How does a protein grip a surface made mostly of polar side chains? Our target, a molybdenum-pterin-binding protein from Thermocrinis, offers strands and loops covered in amides, hydroxyls and charges, with little exposed hydrocarbon. Those groups are comfortable in water, and a binder must compensate them for any water it displaces. Every structure and outcome here comes from computation, not from experiment.

Here is the target: MNTIKGTVVSVNSANGLCEVEVKTPLGSIYAVVLESPGEAEFVKQNKQVRCVFKETEVLLLREKVSQINLFEGTVRSLEKGRVLSTLVVDCKGQEIRVMLTSRQVDTLGLSQGKEVYMLLSPMHVVLEAEDE

And here is our starting nanobody: QVKLQQSGGGLVQPGGSLRLSCAASESPFDLISMGWYRQAPGNQRELVATISYKGVLYYADSVKGRFTISRDNAKNTVYLQMNNLEPGDTAVYYCNLRTLLDDGDTENYWGQGTQVTVSS

Co-folded model of the target and the binder:
């Protein structure tokens, strides 16, 4: 699990869904969450939250693309297994864990020191209250 | 460091209007928001209105439709137009500026406070 602390700077609600912009040290992270009583308490502008996402839900690219939740980083470490590979990506001083298949690692030519772009779907970001 | 200078406030009758101003000494690189809080005696400081670094507005339910926040970026100044004031709006109003820290926490800068009193 990756956890990044930030502050809600925008909430756009419609049809039981909220699109939330969280300003973080990585940049703005966008998340889509369900409108619920529990989330209504802390998914408000100016509230501190944690952005939570799985290592398996981070895509890596070698080239910049036109997308939201795109963050430039550098491969800090790579532990390559037969089927799965675990990476740590350094982005603006934050360490992000990424799990890819080893075929993906080979296809992208990834190794320590390579520049990458991390792409994260807003649908895969979970928001948690900072003051649990 | 950023300094906030407030002006405005005072005594007004119910139904009246006031405009608060708050000038920042500089525009911080890592701005999250500017806004207004208020505190009545014996109560905790509560959020009134904010404007995010992108210009997104937020109002507390108790002031929605009566108060308007705005920002003049050229002057690094935020304003609170308060209309149809009620006795319940009586409080010290504080300007706030929030910045993002490297660990994702925030740093808050506060103005000196401005008394608003609504009485007949």

Numbering is sequential along each chain and follows no antibody scheme. Each candidate is built from, and compared with, the best design so far, which we call the template. Replacements are always in the binder, whose recognition loops are CDR1, CDR2 and CDR3.

We begin with L57H and D105M together. Leu57, in CDR2, only brushes the target's Gln45, while Asp105, in CDR3, forms a salt bridge with target Lys5 and a hydrogen bond to Gln48. The pair is predicted to impair binding. No reliable bound arrangement emerges. Losing the carboxylate beside a lysine is a plausible cause, but we cannot separate the two replacements.

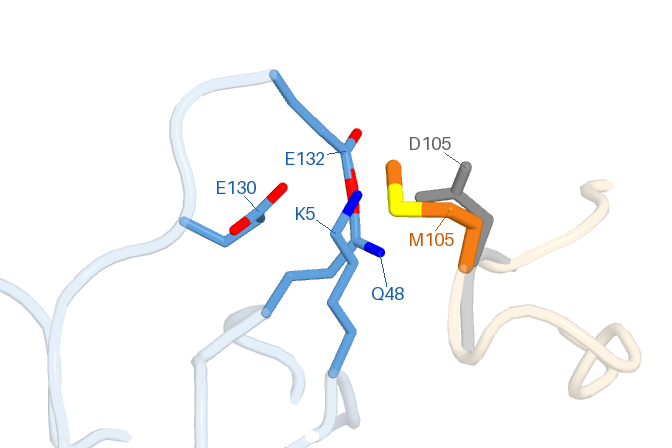
D105M is shown with target Lys5, Gln48, Glu130 and Glu132, the old side chain in gray, the new in orange and the target's residues in blue. These views use one predicted model apiece and draw its polar contacts as dashes; a bond that most other predictions lack is treated as absent in the text.

Next comes G104L, at a CDR3 glycine that grazes the target's Lys5, Gly6, Pro25 and Gln48. This candidate is predicted to bind worse. Its placement is uncertain, so we can only suppose that the loop needs glycine's flexibility or small size.

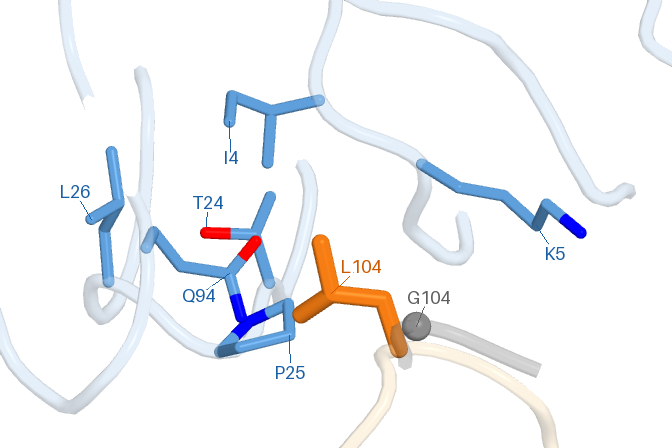
G104L is laid onto the template's pose, with target Ile4, Lys5, Thr24, Pro25, Leu26 and Gln94.

With K54F we change a CDR2 lysine that lies against target Glu21, pairs with its charge and hydrogen-bonds to Tyr30. Predicted binding is reduced, and the complex has no dependable geometry. A phenyl ring offers neither a charge nor a hydrogen-bond donor, which probably leaves Glu21 poorly compensated.

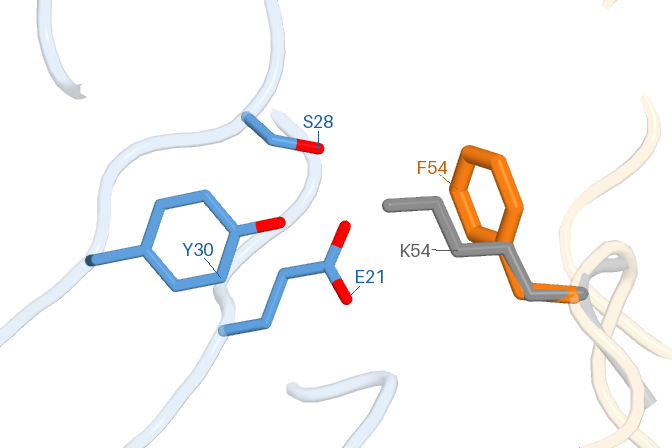
K54F is superimposed on the template's pose beside target Glu21, Ser28 and Tyr30.

What about adding one methyl group? S33T does that to the CDR1 serine that hydrogen-bonds to the target's Asn46. The replacement is expected to reduce affinity. Threonine keeps the hydroxyl, yet the binder is no longer placed convincingly. Perhaps the branch crowds its neighbours or turns the hydroxyl away.

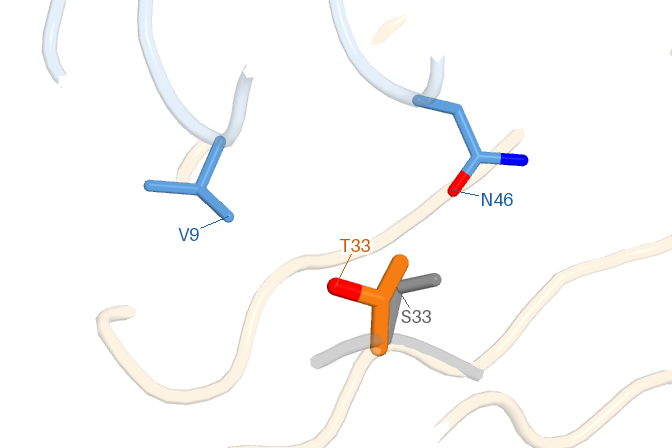
S33T is overlaid on the template's pose with target Val9 and Asn46.

Now consider Y53Q, in CDR2. Tyr53 rests against the target's Val9 and Lys23 and hydrogen-bonds to Glu21 and Ser28. Glutamine here is predicted to destabilize the complex. We get no trustworthy view of its contacts, but although an amide can hydrogen-bond, it likely cannot replace the ring's broad packing surface.

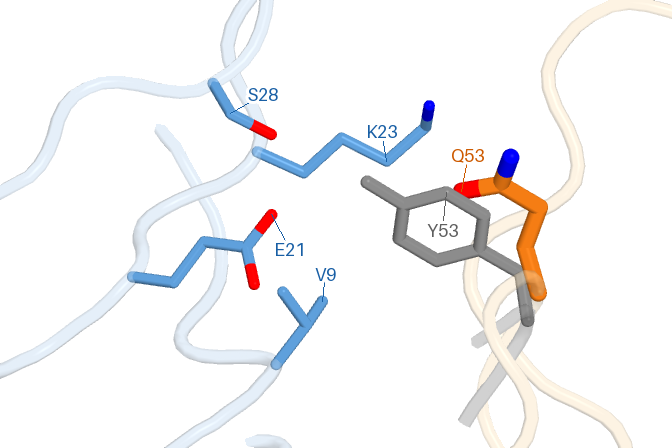
Y53Q appears with target Val9, Glu21, Lys23 and Ser28.

Further along that loop, V56S alters a valine that reaches target Gln45 through a backbone hydrogen bond. Serine is predicted to improve binding, and this candidate becomes the template. The backbone bond persists, while binder Lys54 loses its packing against Glu21 and its hydrogen bond to Tyr30. The contacts therefore don't explain the gain, though a small polar side chain may suit these polar surroundings better.

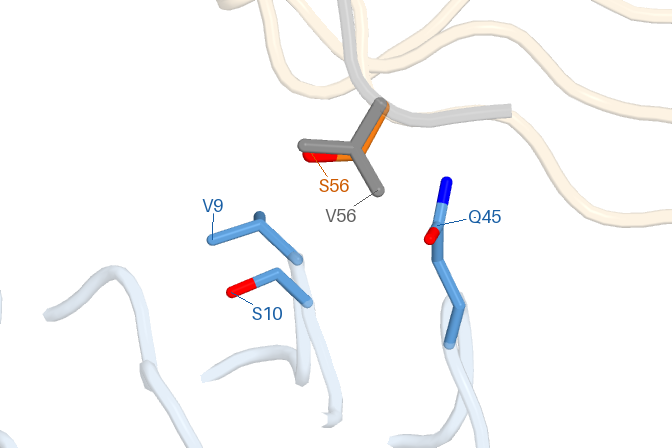
V56S appears with target Val9, Ser10 and Gln45.

With Ser56 in place, we try L57P, at the leucine that skims target Gln45. The candidate is predicted to bind far worse, with no settled position on the target. Proline restricts the backbone and removes its amide hydrogen, so it may distort the stretch that presents binder Ser56 and Tyr58 to Gln45.

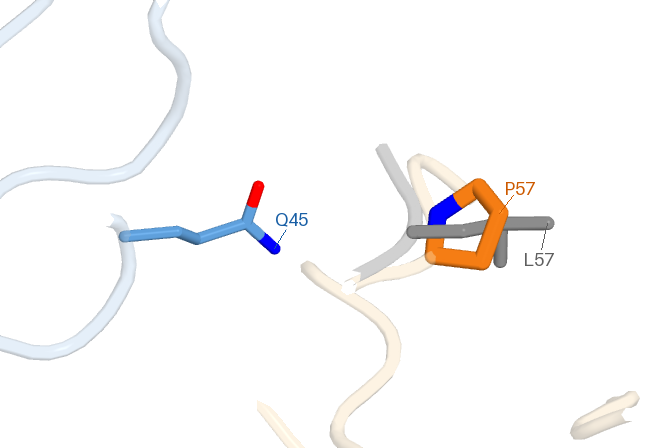
L57P is laid onto the template's pose beside target Gln45.

Y53L returns us to the tyrosine, which in this template covers target Val9 and Lys23 and hydrogen-bonds to Ser28. Predicted binding is sharply reduced. No clear binding mode remains. Leucine supplies hydrocarbon but lacks the flat ring and the hydroxyl, suggesting that greasiness alone is insufficient here.

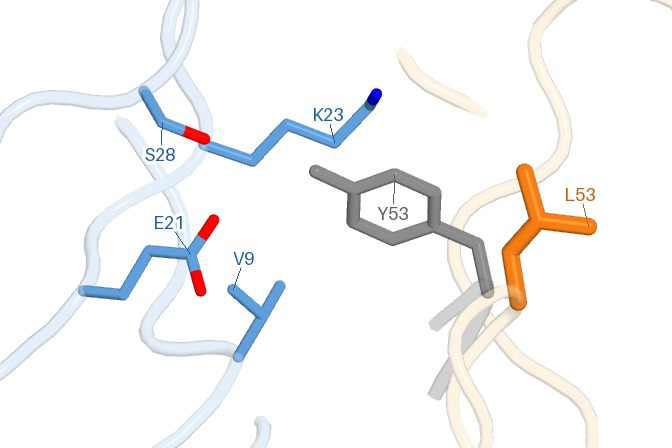
Y53L is overlaid on the template's pose among target Val9, Glu21, Lys23 and Ser28.

L57F puts an aromatic ring where leucine makes its glancing contact with target Gln45. This replacement is predicted to impair binding. Phenylalanine touches Gln45 just as lightly, so the extra bulk buys no new interaction, and the contacts leave the decline unexplained.

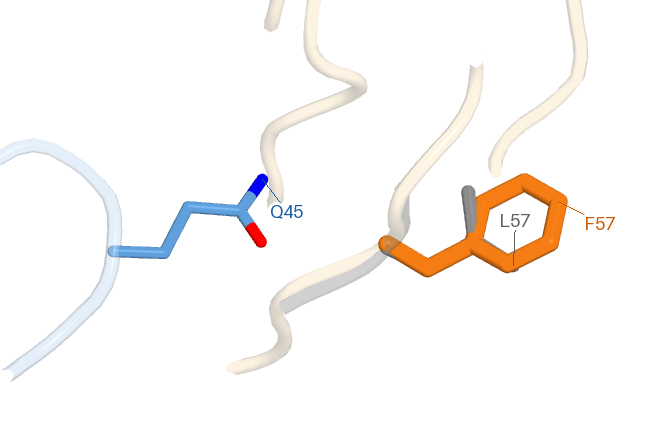
L57F is shown next to target Gln45.

In S56I, isoleucine takes over from the serine with the backbone hydrogen bond to target Gln45. It is expected to reduce affinity greatly, and the binder's placement becomes unreliable. Since valine also trails serine, we might infer that a purely hydrocarbon side chain is unwelcome at this spot.

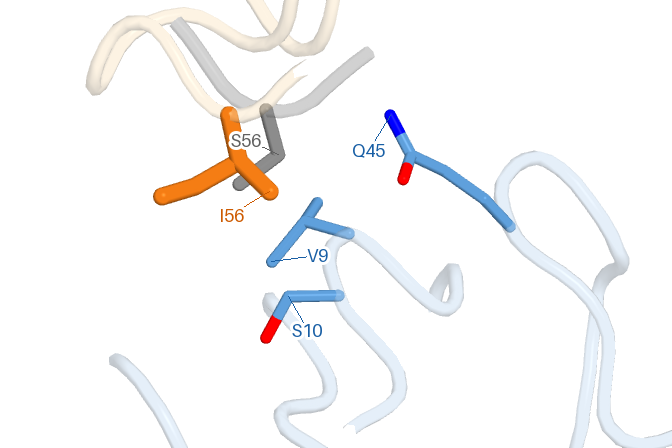
S56I is drawn with target Val9, Ser10 and Gln45.

S52H changes another CDR2 serine, one in faint contact with the target's Val9 and Gln45. Histidine is predicted to destabilize the complex severely. Without a credible bound structure the reason is tentative, but an imidazole ring may simply not fit where serine sits.

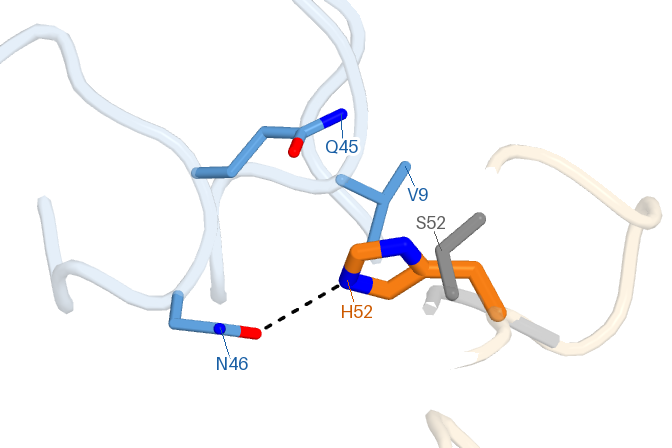
S52H is drawn with target Val9, Gln45 and Asn46.

Over in CDR3, we make R98M. Arg98 lies against target Asn46 and hydrogen-bonds to its side chain and backbone. The replacement is expected to enhance affinity, so Met98 joins Ser56 in the template. Methionine gives up those hydrogen bonds but keeps the packing, and binder Thr50 now also presses against Asn46. Possibly arginine's bonds never repaid the cost of pulling its charge out of water, whereas a flexible neutral chain covers the asparagine more cheaply.

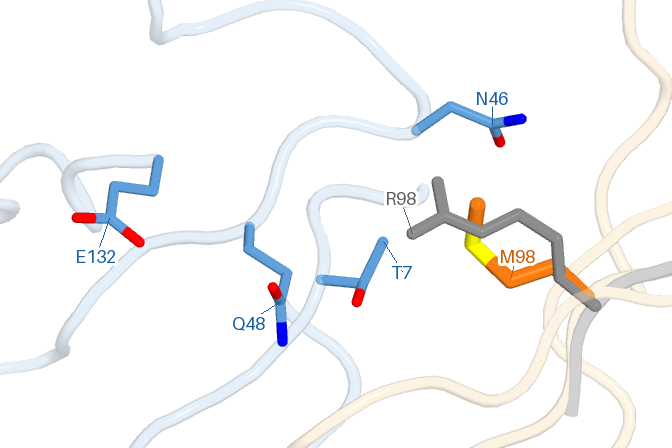
R98M appears among target Thr7, Asn46, Gln48 and Glu132.

In CDR1, L31F enlarges a leucine that just reaches target Lys23. Predicted binding is reduced. The ring makes the same marginal contact, but elsewhere binder Ser52 loses its packing against Val9, and binder Asp105 loses its hydrogen bond to Gln48 and approaches the target's similarly charged Glu130. The harm seems indirect, perhaps through a shift in how the binder sits.

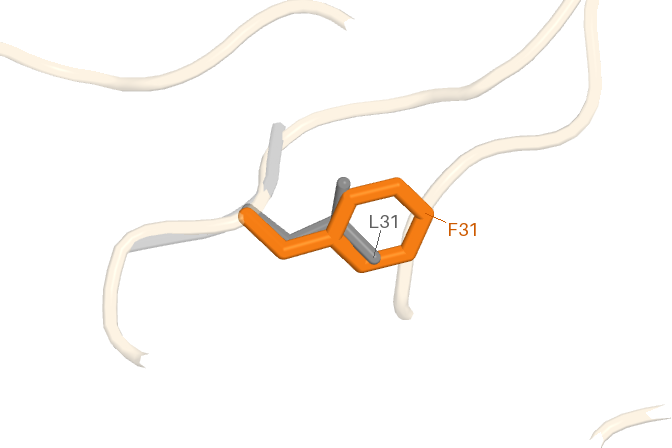
L31F is shown alone, with no target residue near enough to draw.

Our next candidate combines F29S and L57A. Phe29, in CDR1, has no lasting contact with the target, and Leu57 still only brushes target Gln45. Together they are predicted to improve binding, and both enter the template. Ser29 makes no steady contact either, and Ala57 hardly meets Gln45, so the contacts offer no explanation. Trimming hydrophobic bulk may help the loops settle, but neither replacement can claim the credit alone.

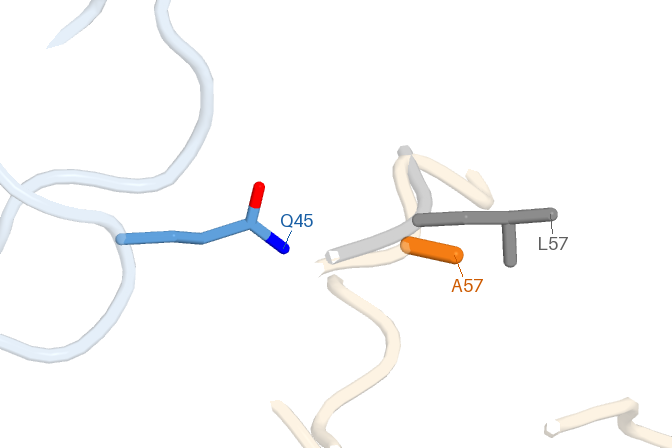
L57A is shown beside target Gln45.

S56T adds a methyl branch to the serine linked to target Gln45 by a backbone hydrogen bond. Predicted binding is essentially unchanged, and the template keeps serine. The backbone bond survives. Threonine is shaped much like valine yet performs like serine, which suggests that polarity matters more than branching here.

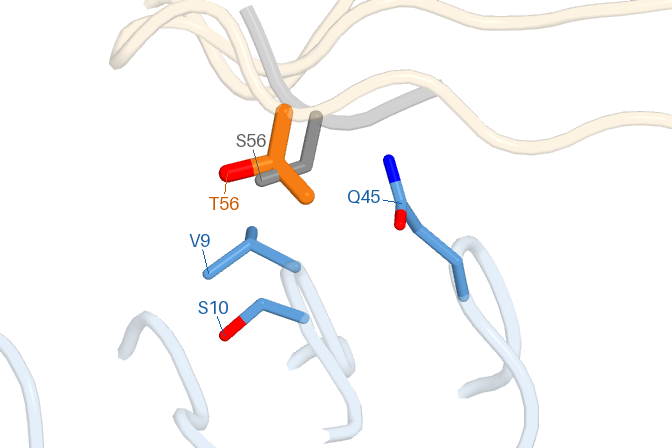
S56T appears with target Val9, Ser10 and Gln45.

Now take Y53R. In the current template, Tyr53 leans on the target's Val9 and Lys23 and hydrogen-bonds to Glu21 and Ser28. With arginine, the candidate is predicted to bind much worse. The tyrosine's contacts disappear, the new positive charge sits close to Lys23, and binder Thr50 loses a hydrogen bond to target Asn46. Repulsion probably contributes, but glutamine and leucine also fall short, so the shared problem appears to be the missing phenol ring.

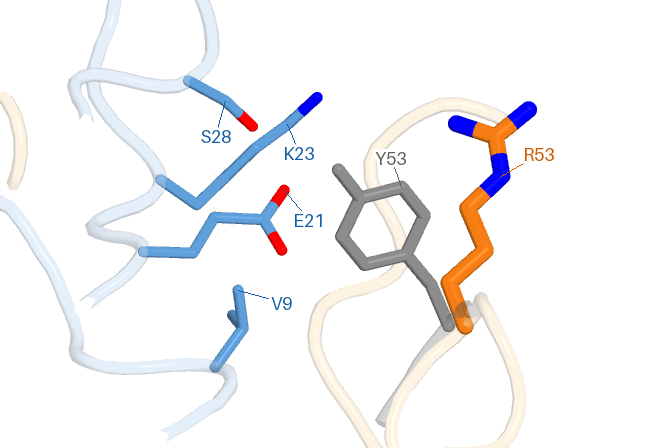
Y53R is drawn with target Val9, Glu21, Lys23 and Ser28.

I32Y exchanges the CDR1 isoleucine that nestles against target Thr7 and Lys23. Tyrosine is predicted to impair binding substantially. No well-defined complex results, and a reasonable guess is that the long, rigid ring overfills a space suited to a compact aliphatic group.

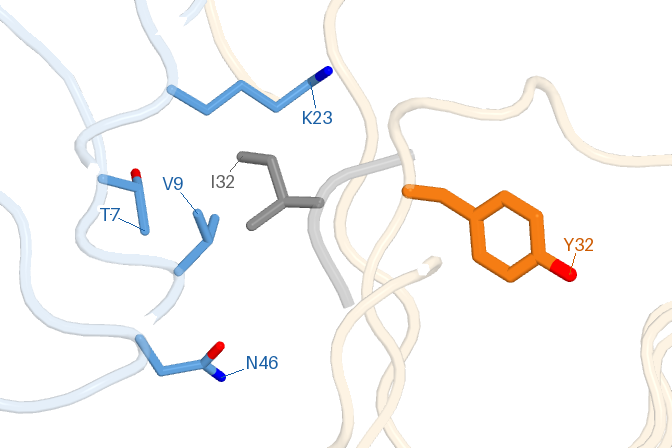
I32Y is superimposed on the template's pose with target Thr7, Val9, Lys23 and Asn46.

The best design overall carries F29S, V56S, L57A and R98M. It is predicted to bind far better than the starting nanobody, although confidence in its modelled interface is only moderate.

Here is its sequence: QVKLQQSGGGLVQPGGSLRLSCAASESPSDLISMGWYRQAPGNQRELVATISYKGSAYYADSVKGRFTISRDNAKNTVYLQMNNLEPGDTAVYYCNLMTLLDDGDTENYWGQGTQVTVSS

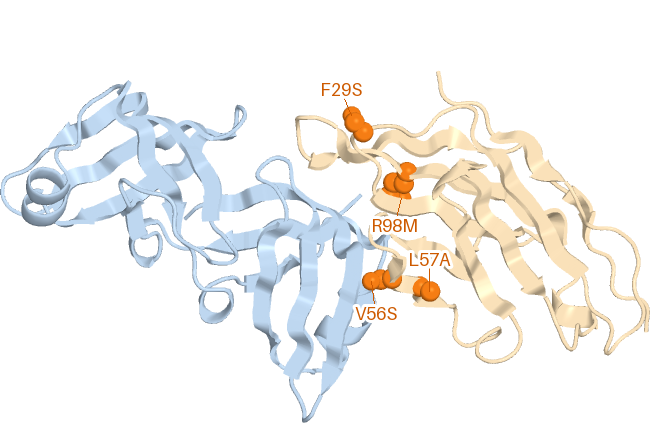
The whole final complex has the target in pale blue, the binder in pale orange and the side chains that differ from the start as orange spheres.

So what does this target want? The predictions favor a binder that covers the scarce hydrocarbon and satisfies the polar groups beside it. Binder Tyr53 does both, over the target's Val9, Lys23, Glu21 and Ser28. They also favor a compact aliphatic Ile32 against target Thr7 and Lys23, and a positive Lys54, which in the final design again engages target Tyr30 as well as Glu21. Around target Asn46, they prefer neutral partners, with hydroxyls from binder Ser33 and Thr50 and packing from Met98.

Near target Gln45, the predictions favor serine or threonine at binder position 56 and accept alanine at 57. Binder Tyr58, Leu100, Asp102 and Asp105 meet the target's Gln45, Lys23 through Pro25, Gln94 and Lys5 respectively, though none is varied on its own. What the predictions discourage is added bulk at binder positions 31, 32, 33, 52 and 104, a hydrocarbon side chain at 56, proline or phenylalanine at 57, and giving up either Tyr53 or Lys54.